Designing a nanobody against a gammaproteobacterial beta family protein

How does a small binder grip a surface that is partly charged and partly greasy? On this beta family protein from Gammaproteobacteria, the site mixes helices and loops, with acidic, basic, polar and hydrophobic side chains close together. A binder has to repay the cost of stripping water from the polar groups while fitting against the nonpolar ones.

Target sequence: MSQHQYYPQLKWKPAEYESLMLLDQTTLSGFTPIITIPDIDWDYENECYKKSLSSYLSDFGINLAASWKANRPVLLDVKYLDKHGSSRHHPLDMCIQDARVNGKEIIPVVSPAYSQTIYMLFNAT

Starting nanobody: DVQLQESGGGLVQAGGSLRLSCAASGSVLDFYSMGWWRQAPGKEREFVARIYDTGKINLADSVKGRFTISIDSAENTLALQMNRLKPEDTAVYYCFAIDSNLYWGQGTQVTVSS

The two are predicted to dock like this:
Amino acid sequence: MSQHQYYPQLKWKPAEYESLMLLDQTTLSGFTPIITIPDIDWDYENECYKKSLSSYLSDFGINLAASWKANRPVLLDVKYLDKHGSSRHHPLDMCIQDARVNGKEIIPVVSPAYSQTIYMLFNAT
Amino acid sequence: DVQLQESGGGLVQAGGSLRLSCAASGSVLDFYSMGWWRQAPGKEREFVARIYDTGKINLADSVKGRFTISIDSAENTLALQMNRLKPEDTAVYYCFAIDSNLYWGQGTQVTVSS
Repeated sequence: MSQHQYYPQLKWKPAEYESLMLLDQTTLSGFTPIITIPDIDWDYENECYKKSLSSYLSDFGINLAASWKANRPVLLDVKYLDKHGSSRHHPLDMCIQDARVNGKEIIPVVSPAYSQTIYMLFNAT
Repeated sequence: DVQLQESGGGLVQAGGSLRLSCAASGSVLDFYSMGWWRQAPGKEREFVARIYDTGKINLADSVKGRFTISIDSAENTLALQMNRLKPEDTAVYYCFAIDSNLYWGQGTQVTVSS
């Protein structure tokens, strides 16, 4: 990592990630965001989550590409979504591959709570 | 171990139509999303269309109103219907699919003559 990079934390919400596209090139050269995707909202009236994982993560790669114009990777933390995953549809993998289809690279945030598969993907890059 | 095979490319006159198909070795209903990218010689690759497992569709602005993406579950294929083709649609078209991995097809050439 660059010695003079700043790593601001952002939530993956339109008001926050859309602000990235307003930044000029001088500002973009100076930081790499750590993006955290919040958990899916709980519907207390119906006692269920408001969206499926697939619906919640749709457009992630398109919105990242539209918002993050630098060629550097972003750091991504999906720890709040792990409980919604399955063996075929793991949240971190879905985001990484959706970003790659849109020409963007992700460095996953490593946590002791992440699965061995997520840990191996981080260390392979 | 998923394999993707494109078909339906070829030469067509401007204003014509083509239908691309992408066959998958696994069920097309099991992917998070499937779609198409294209690359013309000497140009950067360009997103064309994507369909999610929820049925949500994304289309590039350059193809809206002319291209339609769909899943044919009976044939187990992803399809791209391309109408009112223009010379600038000339490219190699690549199918992709996403689950925990990203898979690409080999590409099929589409050439639109003026």

Every structure and binding effect described here comes from computation, not from measurement. Residues are numbered sequentially along each chain, without an antibody numbering scheme. Each design makes one swap in the template, the best nanobody so far, and is compared with it.

1. What does Asp53Lys do in CDR2, where the aspartate hydrogen-bonds to target Ser54? The design ranks lower, and no reliable binding mode emerges. Lysine is longer and cannot accept a hydrogen bond from a serine hydroxyl, so it is probably a poor substitute.

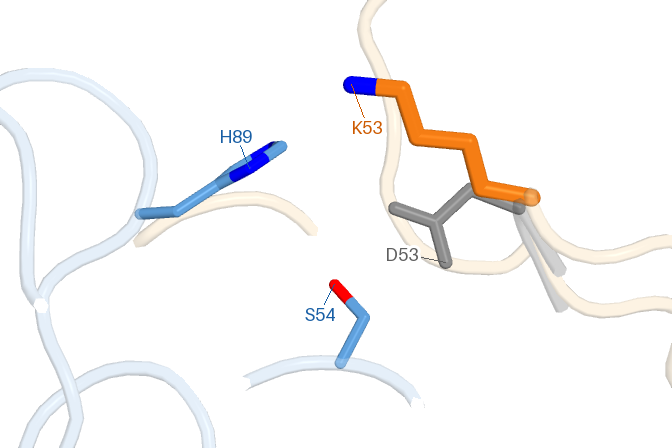
Asp53Lys overlaid on the template's pose near target Ser54 and His89, with the old side chain gray, the new one orange and target residues blue. Dashes in these pictures mark polar contacts in a single prediction; the text follows the consensus of the predictions, so the two can differ.

2. Binder Lys56, also in CDR2, forms a salt bridge with target Asp59, so how does Lys56Asn fare? Predicted affinity falls. The model cannot place this nanobody with confidence, plausibly because a short, neutral amide cannot replace the charge pair.

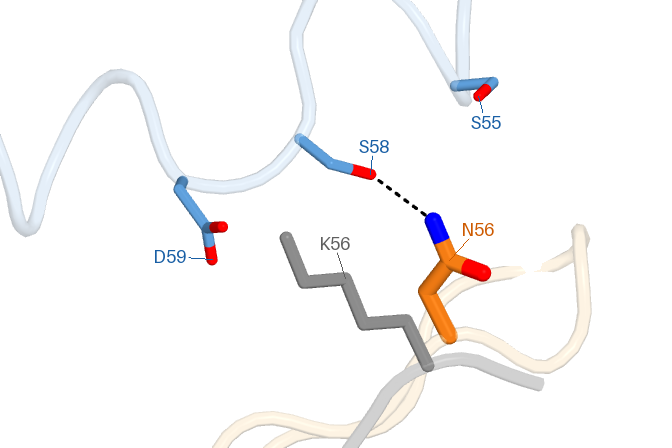
Lys56Asn with target Ser55, Ser58 and Asp59.

3. What follows from Phe96Gln, at the base of CDR3, where the ring rests against target Val101? The design underperforms in silico, with its docking left uncertain. A polar amide is likely a weaker partner for valine than a hydrophobic ring.

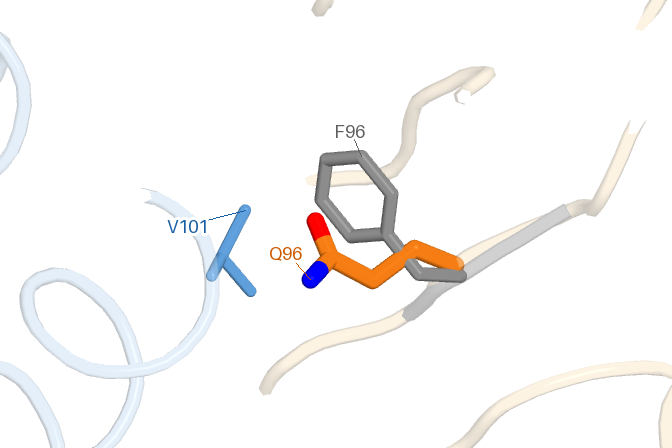
Phe96Gln overlaid on the template's pose beside target Val101.

4. In CDR1, binder Tyr32 lies against target Ser54 and Met94 and hydrogen-bonds to the backbone of target Leu57. How does the complex respond to Tyr32Gly? The swap is predicted to destabilize it, and no dependable pose is found. Glycine removes ring and hydroxyl together, presumably leaving a gap and a looser loop.

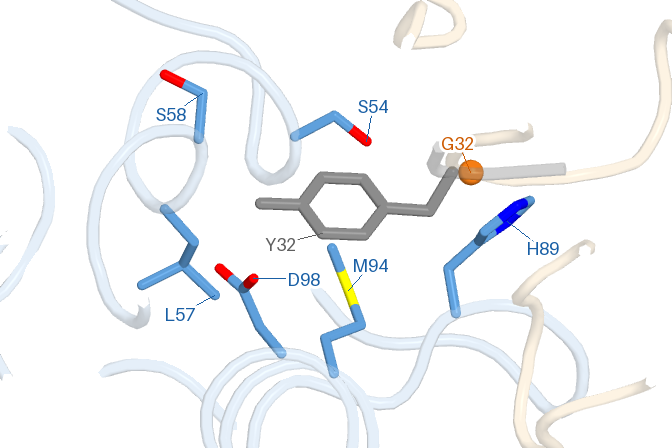
Tyr32Gly with target Ser54, Leu57, Ser58, His89, Met94 and Asp98.

5. What about Asn101Gly, at a CDR3 residue that only grazes target Gln97? This design ranks far higher and becomes the template. The glycine also just grazes Gln97, while binder Leu102 gains contact with target Arg100. Binder Asp30 and Ser100 lose hydrogen bonds to target Arg88, and binder Asp99 no longer leans on it. These contacts do not readily explain the gain; perhaps glycine lets this version of the loop settle differently.

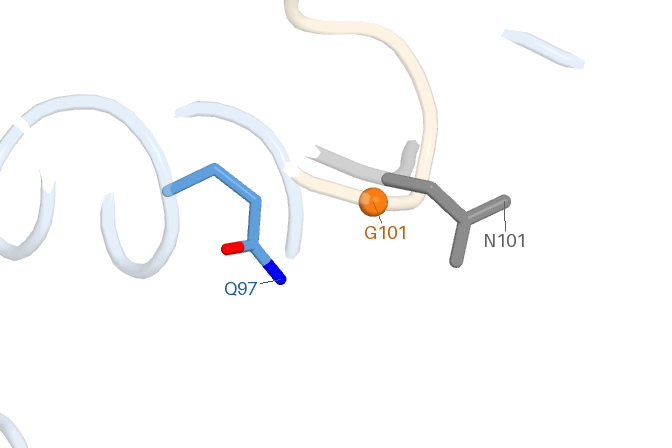
Asn101Gly beside target Gln97.

6. How does Lys56Asp fare, reversing the charge that pairs with target Asp59? It ranks lower. The new aspartate merely brushes target Ser55. Binder Tyr52 moves its hydrogen bond from the backbone of target Asp59 to that of Ser58, binder Tyr32 gains one to target His89, and binder Leu102 loses contact with target Gln97. Together with the asparagine result, this suggests that the positive charge matters.

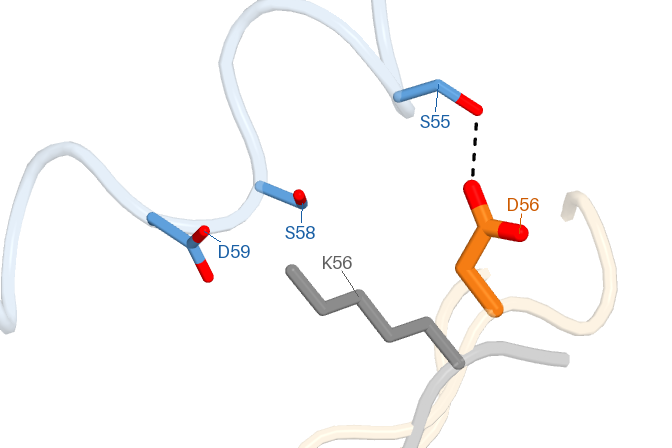
Lys56Asp with target Ser55, Ser58 and Asp59.

7. Binder Thr54 in CDR2 sits against target Ser54 and Ser55, so what comes of Thr54Ser? Predicted affinity falls. The serine keeps the contact with target Ser55 but not with target Ser54, suggesting that threonine's methyl group helps fill the space along this helix.

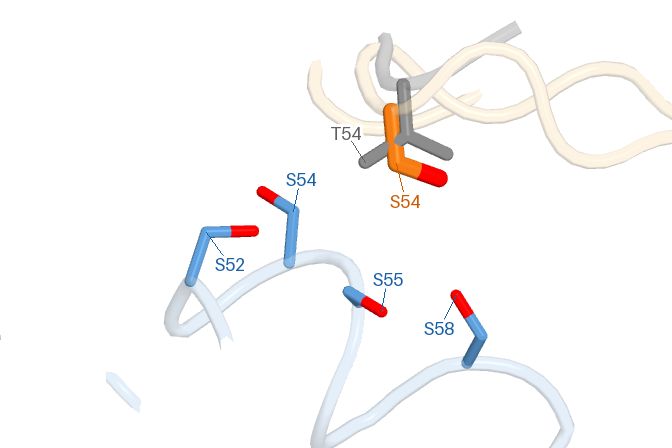
Thr54Ser with target Ser52, Ser54, Ser55 and Ser58.

8. What happens with Gly101Tyr, where the glycine makes only glancing contact with target Gln97? The design ranks far lower and has no trustworthy pose. A bulky ring may crowd the interface or distort the CDR3 turn.

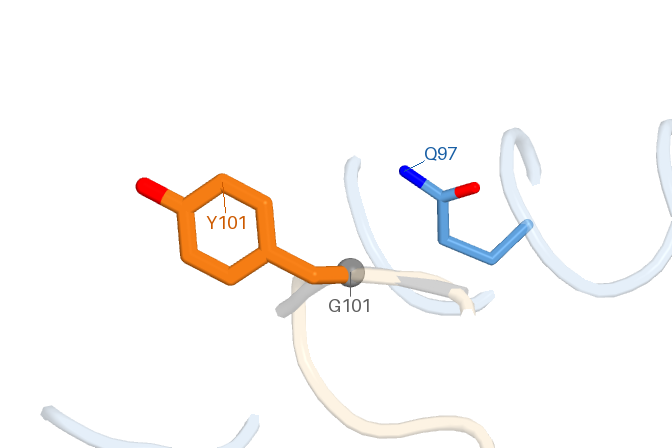
Gly101Tyr overlaid on the template's pose beside target Gln97.

9. Next door, binder Ser100 makes a backbone hydrogen bond to target Gln97. How does Ser100His compare? It outperforms the template in silico and takes its place. The histidine keeps that bond and adds hydrogen bonds to target Asp93 and the backbone of target Ser87. Target His89 also trades its bond with binder Asp30 for one with binder Asp53. The imidazole probably reaches polar partners that are too distant for serine.

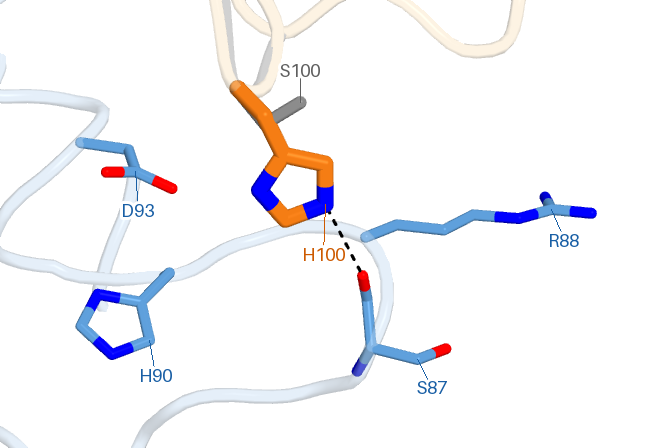
Ser100His with target Ser87, Arg88, His90 and Asp93.

10. Binder Leu102 in CDR3 nestles against target Gln97, Arg100 and Val101, so what is the effect of Leu102Phe? It is predicted to destabilize the complex greatly, leaving the binding mode unresolved. Both residues are hydrophobic, so the likely trouble is shape: a flat, larger ring may not fit where a branched chain does.

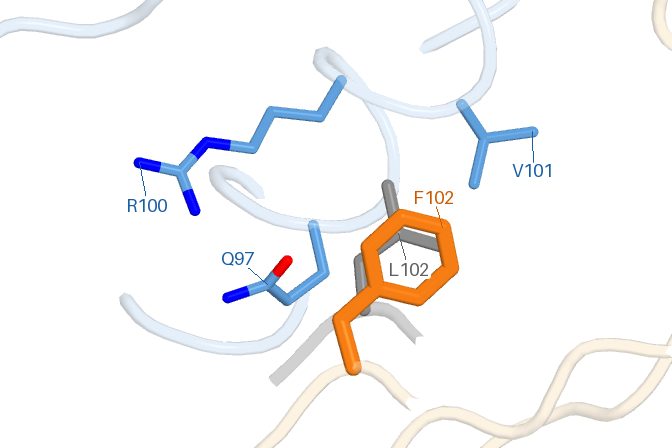
Leu102Phe with target Gln97, Arg100 and Val101.

11. With binder His100 in place, what does Gly101Asn do at the position that skims target Gln97? The ranking is essentially unchanged, and the template keeps its glycine. Asparagine, too, hardly meets Gln97. Glycine's earlier advantage therefore seems to depend on the neighboring sequence.

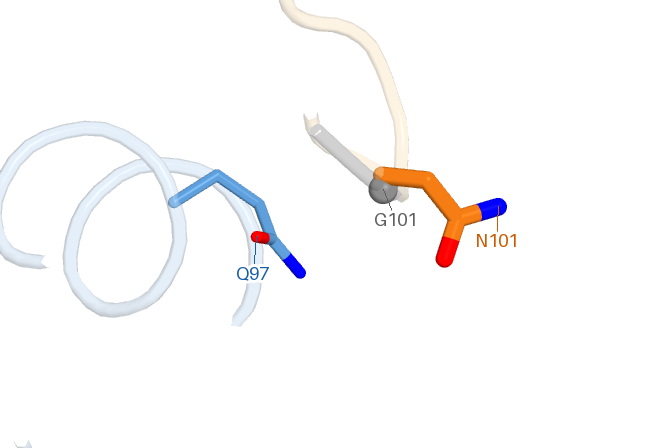
Gly101Asn beside target Gln97.

12. In CDR2, binder Tyr52 covers target Ser58 and hydrogen-bonds to the backbone of target Asp59. Where does Tyr52Asn land? Predicted affinity falls sharply. The asparagine scarcely reaches Ser58, and binder Arg50 leaves its salt bridge with target Asp98 for one with Asp59, also bonding to the Ser58 backbone. The ring apparently both fills space and keeps its neighbor in position.

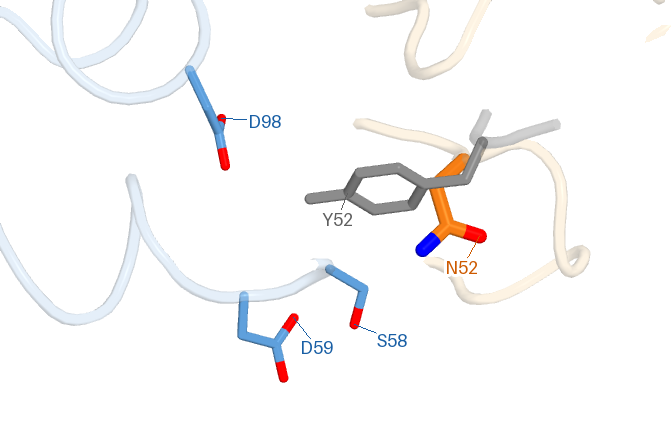
Tyr52Asn with target Ser58, Asp59 and Asp98.

13. What does Thr54Gly do, given that the threonine in this template rests on target Ser54? The design underperforms by a wide margin in silico, and its placement is uncertain. As with serine, lost packing is a likely cause, and glycine may also make CDR2 floppier.

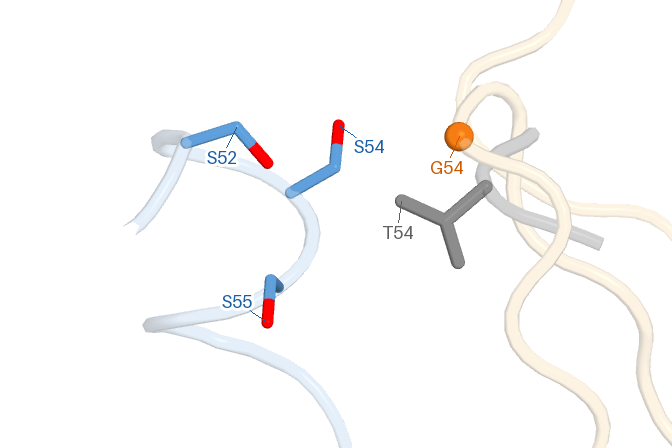
Thr54Gly with target Ser52, Ser54 and Ser55.

14. Binder Asp53 now hydrogen-bonds to target Ser54 and His89, so how does Asp53Pro turn out? It ranks far lower, with no convincing docked arrangement. Proline, like lysine, lacks a side-chain acceptor for these partners, and its ring may strain the loop as well.

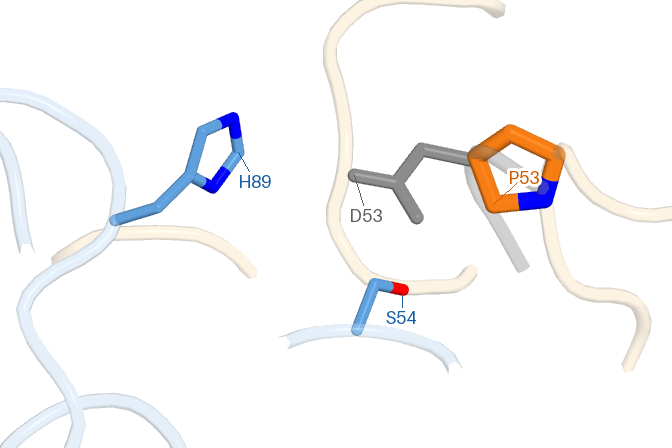
Asp53Pro with target Ser54 and His89.

15. In CDR1, binder Asp30 lies against target Arg88 and forms a salt bridge with it. What does Asp30Tyr change? It ranks about level, so the aspartate stays. Tyrosine keeps the packing against Arg88 without the salt bridge, and binder His100 gains contact with target His90. An aromatic face against arginine may roughly offset an exposed charge pair.

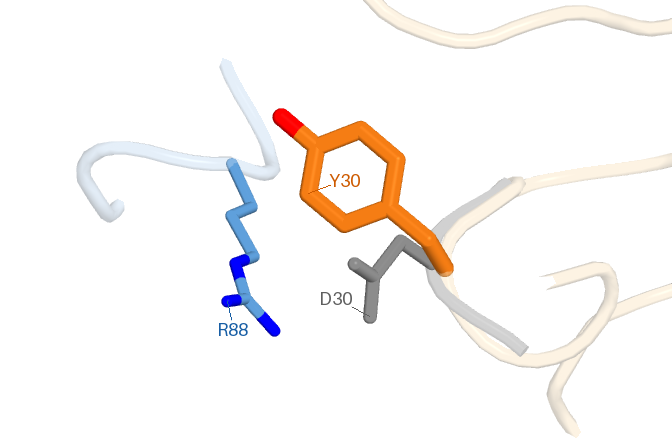
Asp30Tyr beside target Arg88.

16. What about Asp99Tyr in CDR3, where the aspartate only brushes target Asp93 and Gln97? Predicted affinity rises, and the swap is kept. The tyrosine settles against target Arg88. The backbones of binder His100 and Gly101 now hydrogen-bond to target Asp93, replacing the histidine's earlier bonds to Asp93 and Gln97. Binder Tyr52 gains a bond to target Asp98, while binder Tyr32 loses one to the backbone of target Ser58. The ring probably suits arginine's flat, charged end, and removing an acid near Asp93 may ease repulsion.

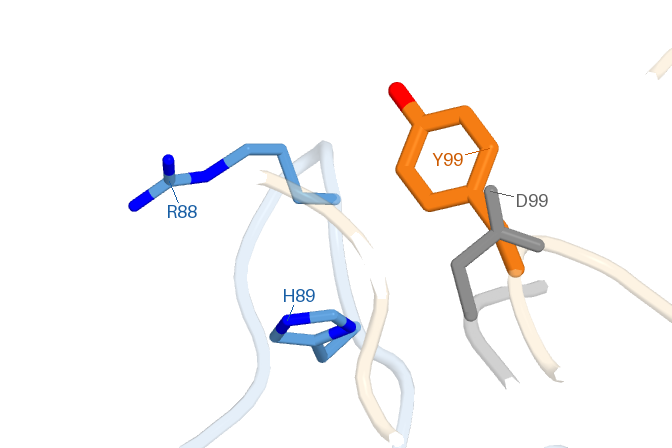
Asp99Tyr with target Arg88 and His89.

The best design overall carries Asp99Tyr, Ser100His and Asn101Gly, all in CDR3. It ranks far higher than the starting nanobody, and its interface is predicted with confidence.

Final nanobody: DVQLQESGGGLVQAGGSLRLSCAASGSVLDFYSMGWWRQAPGKEREFVARIYDTGKINLADSVKGRFTISIDSAENTLALQMNRLKPEDTAVYYCFAIYHGLYWGQGTQVTVSS

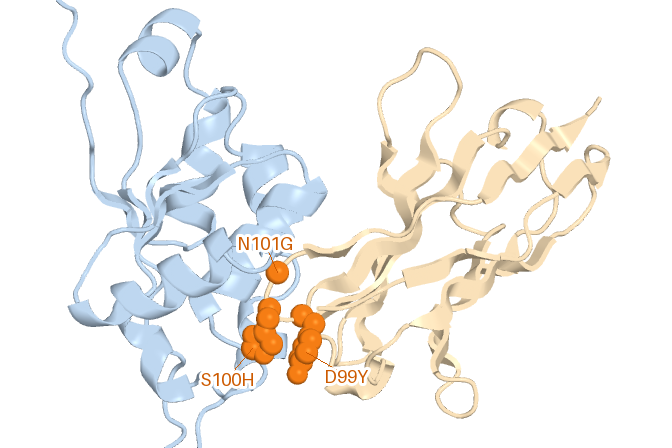
The final complex, with the target pale blue, the binder pale orange and the side chains that differ from the start as orange spheres.

So what does this target want? Along target Ser54 to Asp59, the predictions favor the original CDR2: an acceptor at binder position 53, threonine at 54, an aromatic ring at 52 and a positive charge at 56, with binder Tyr32 reaching in from CDR1. Around target Val101, they favor hydrophobic partners of the right shape, namely binder Phe96 and Leu102. Binder Trp37, Arg50, Asn58 and Ile98 also make modelled contacts, but none is tested by a swap.

Near target Ser87, Arg88 and Asp93, the predictions favor tyrosine at binder position 99, histidine at 100 and a small residue at 101, while position 30 tolerates aspartate or tyrosine. They argue against shrinking binder residues 32, 52 or 54, putting lysine or proline at 53, removing or reversing the charge at 56, placing a polar amide at 96, and bringing aromatic bulk to 101 or 102.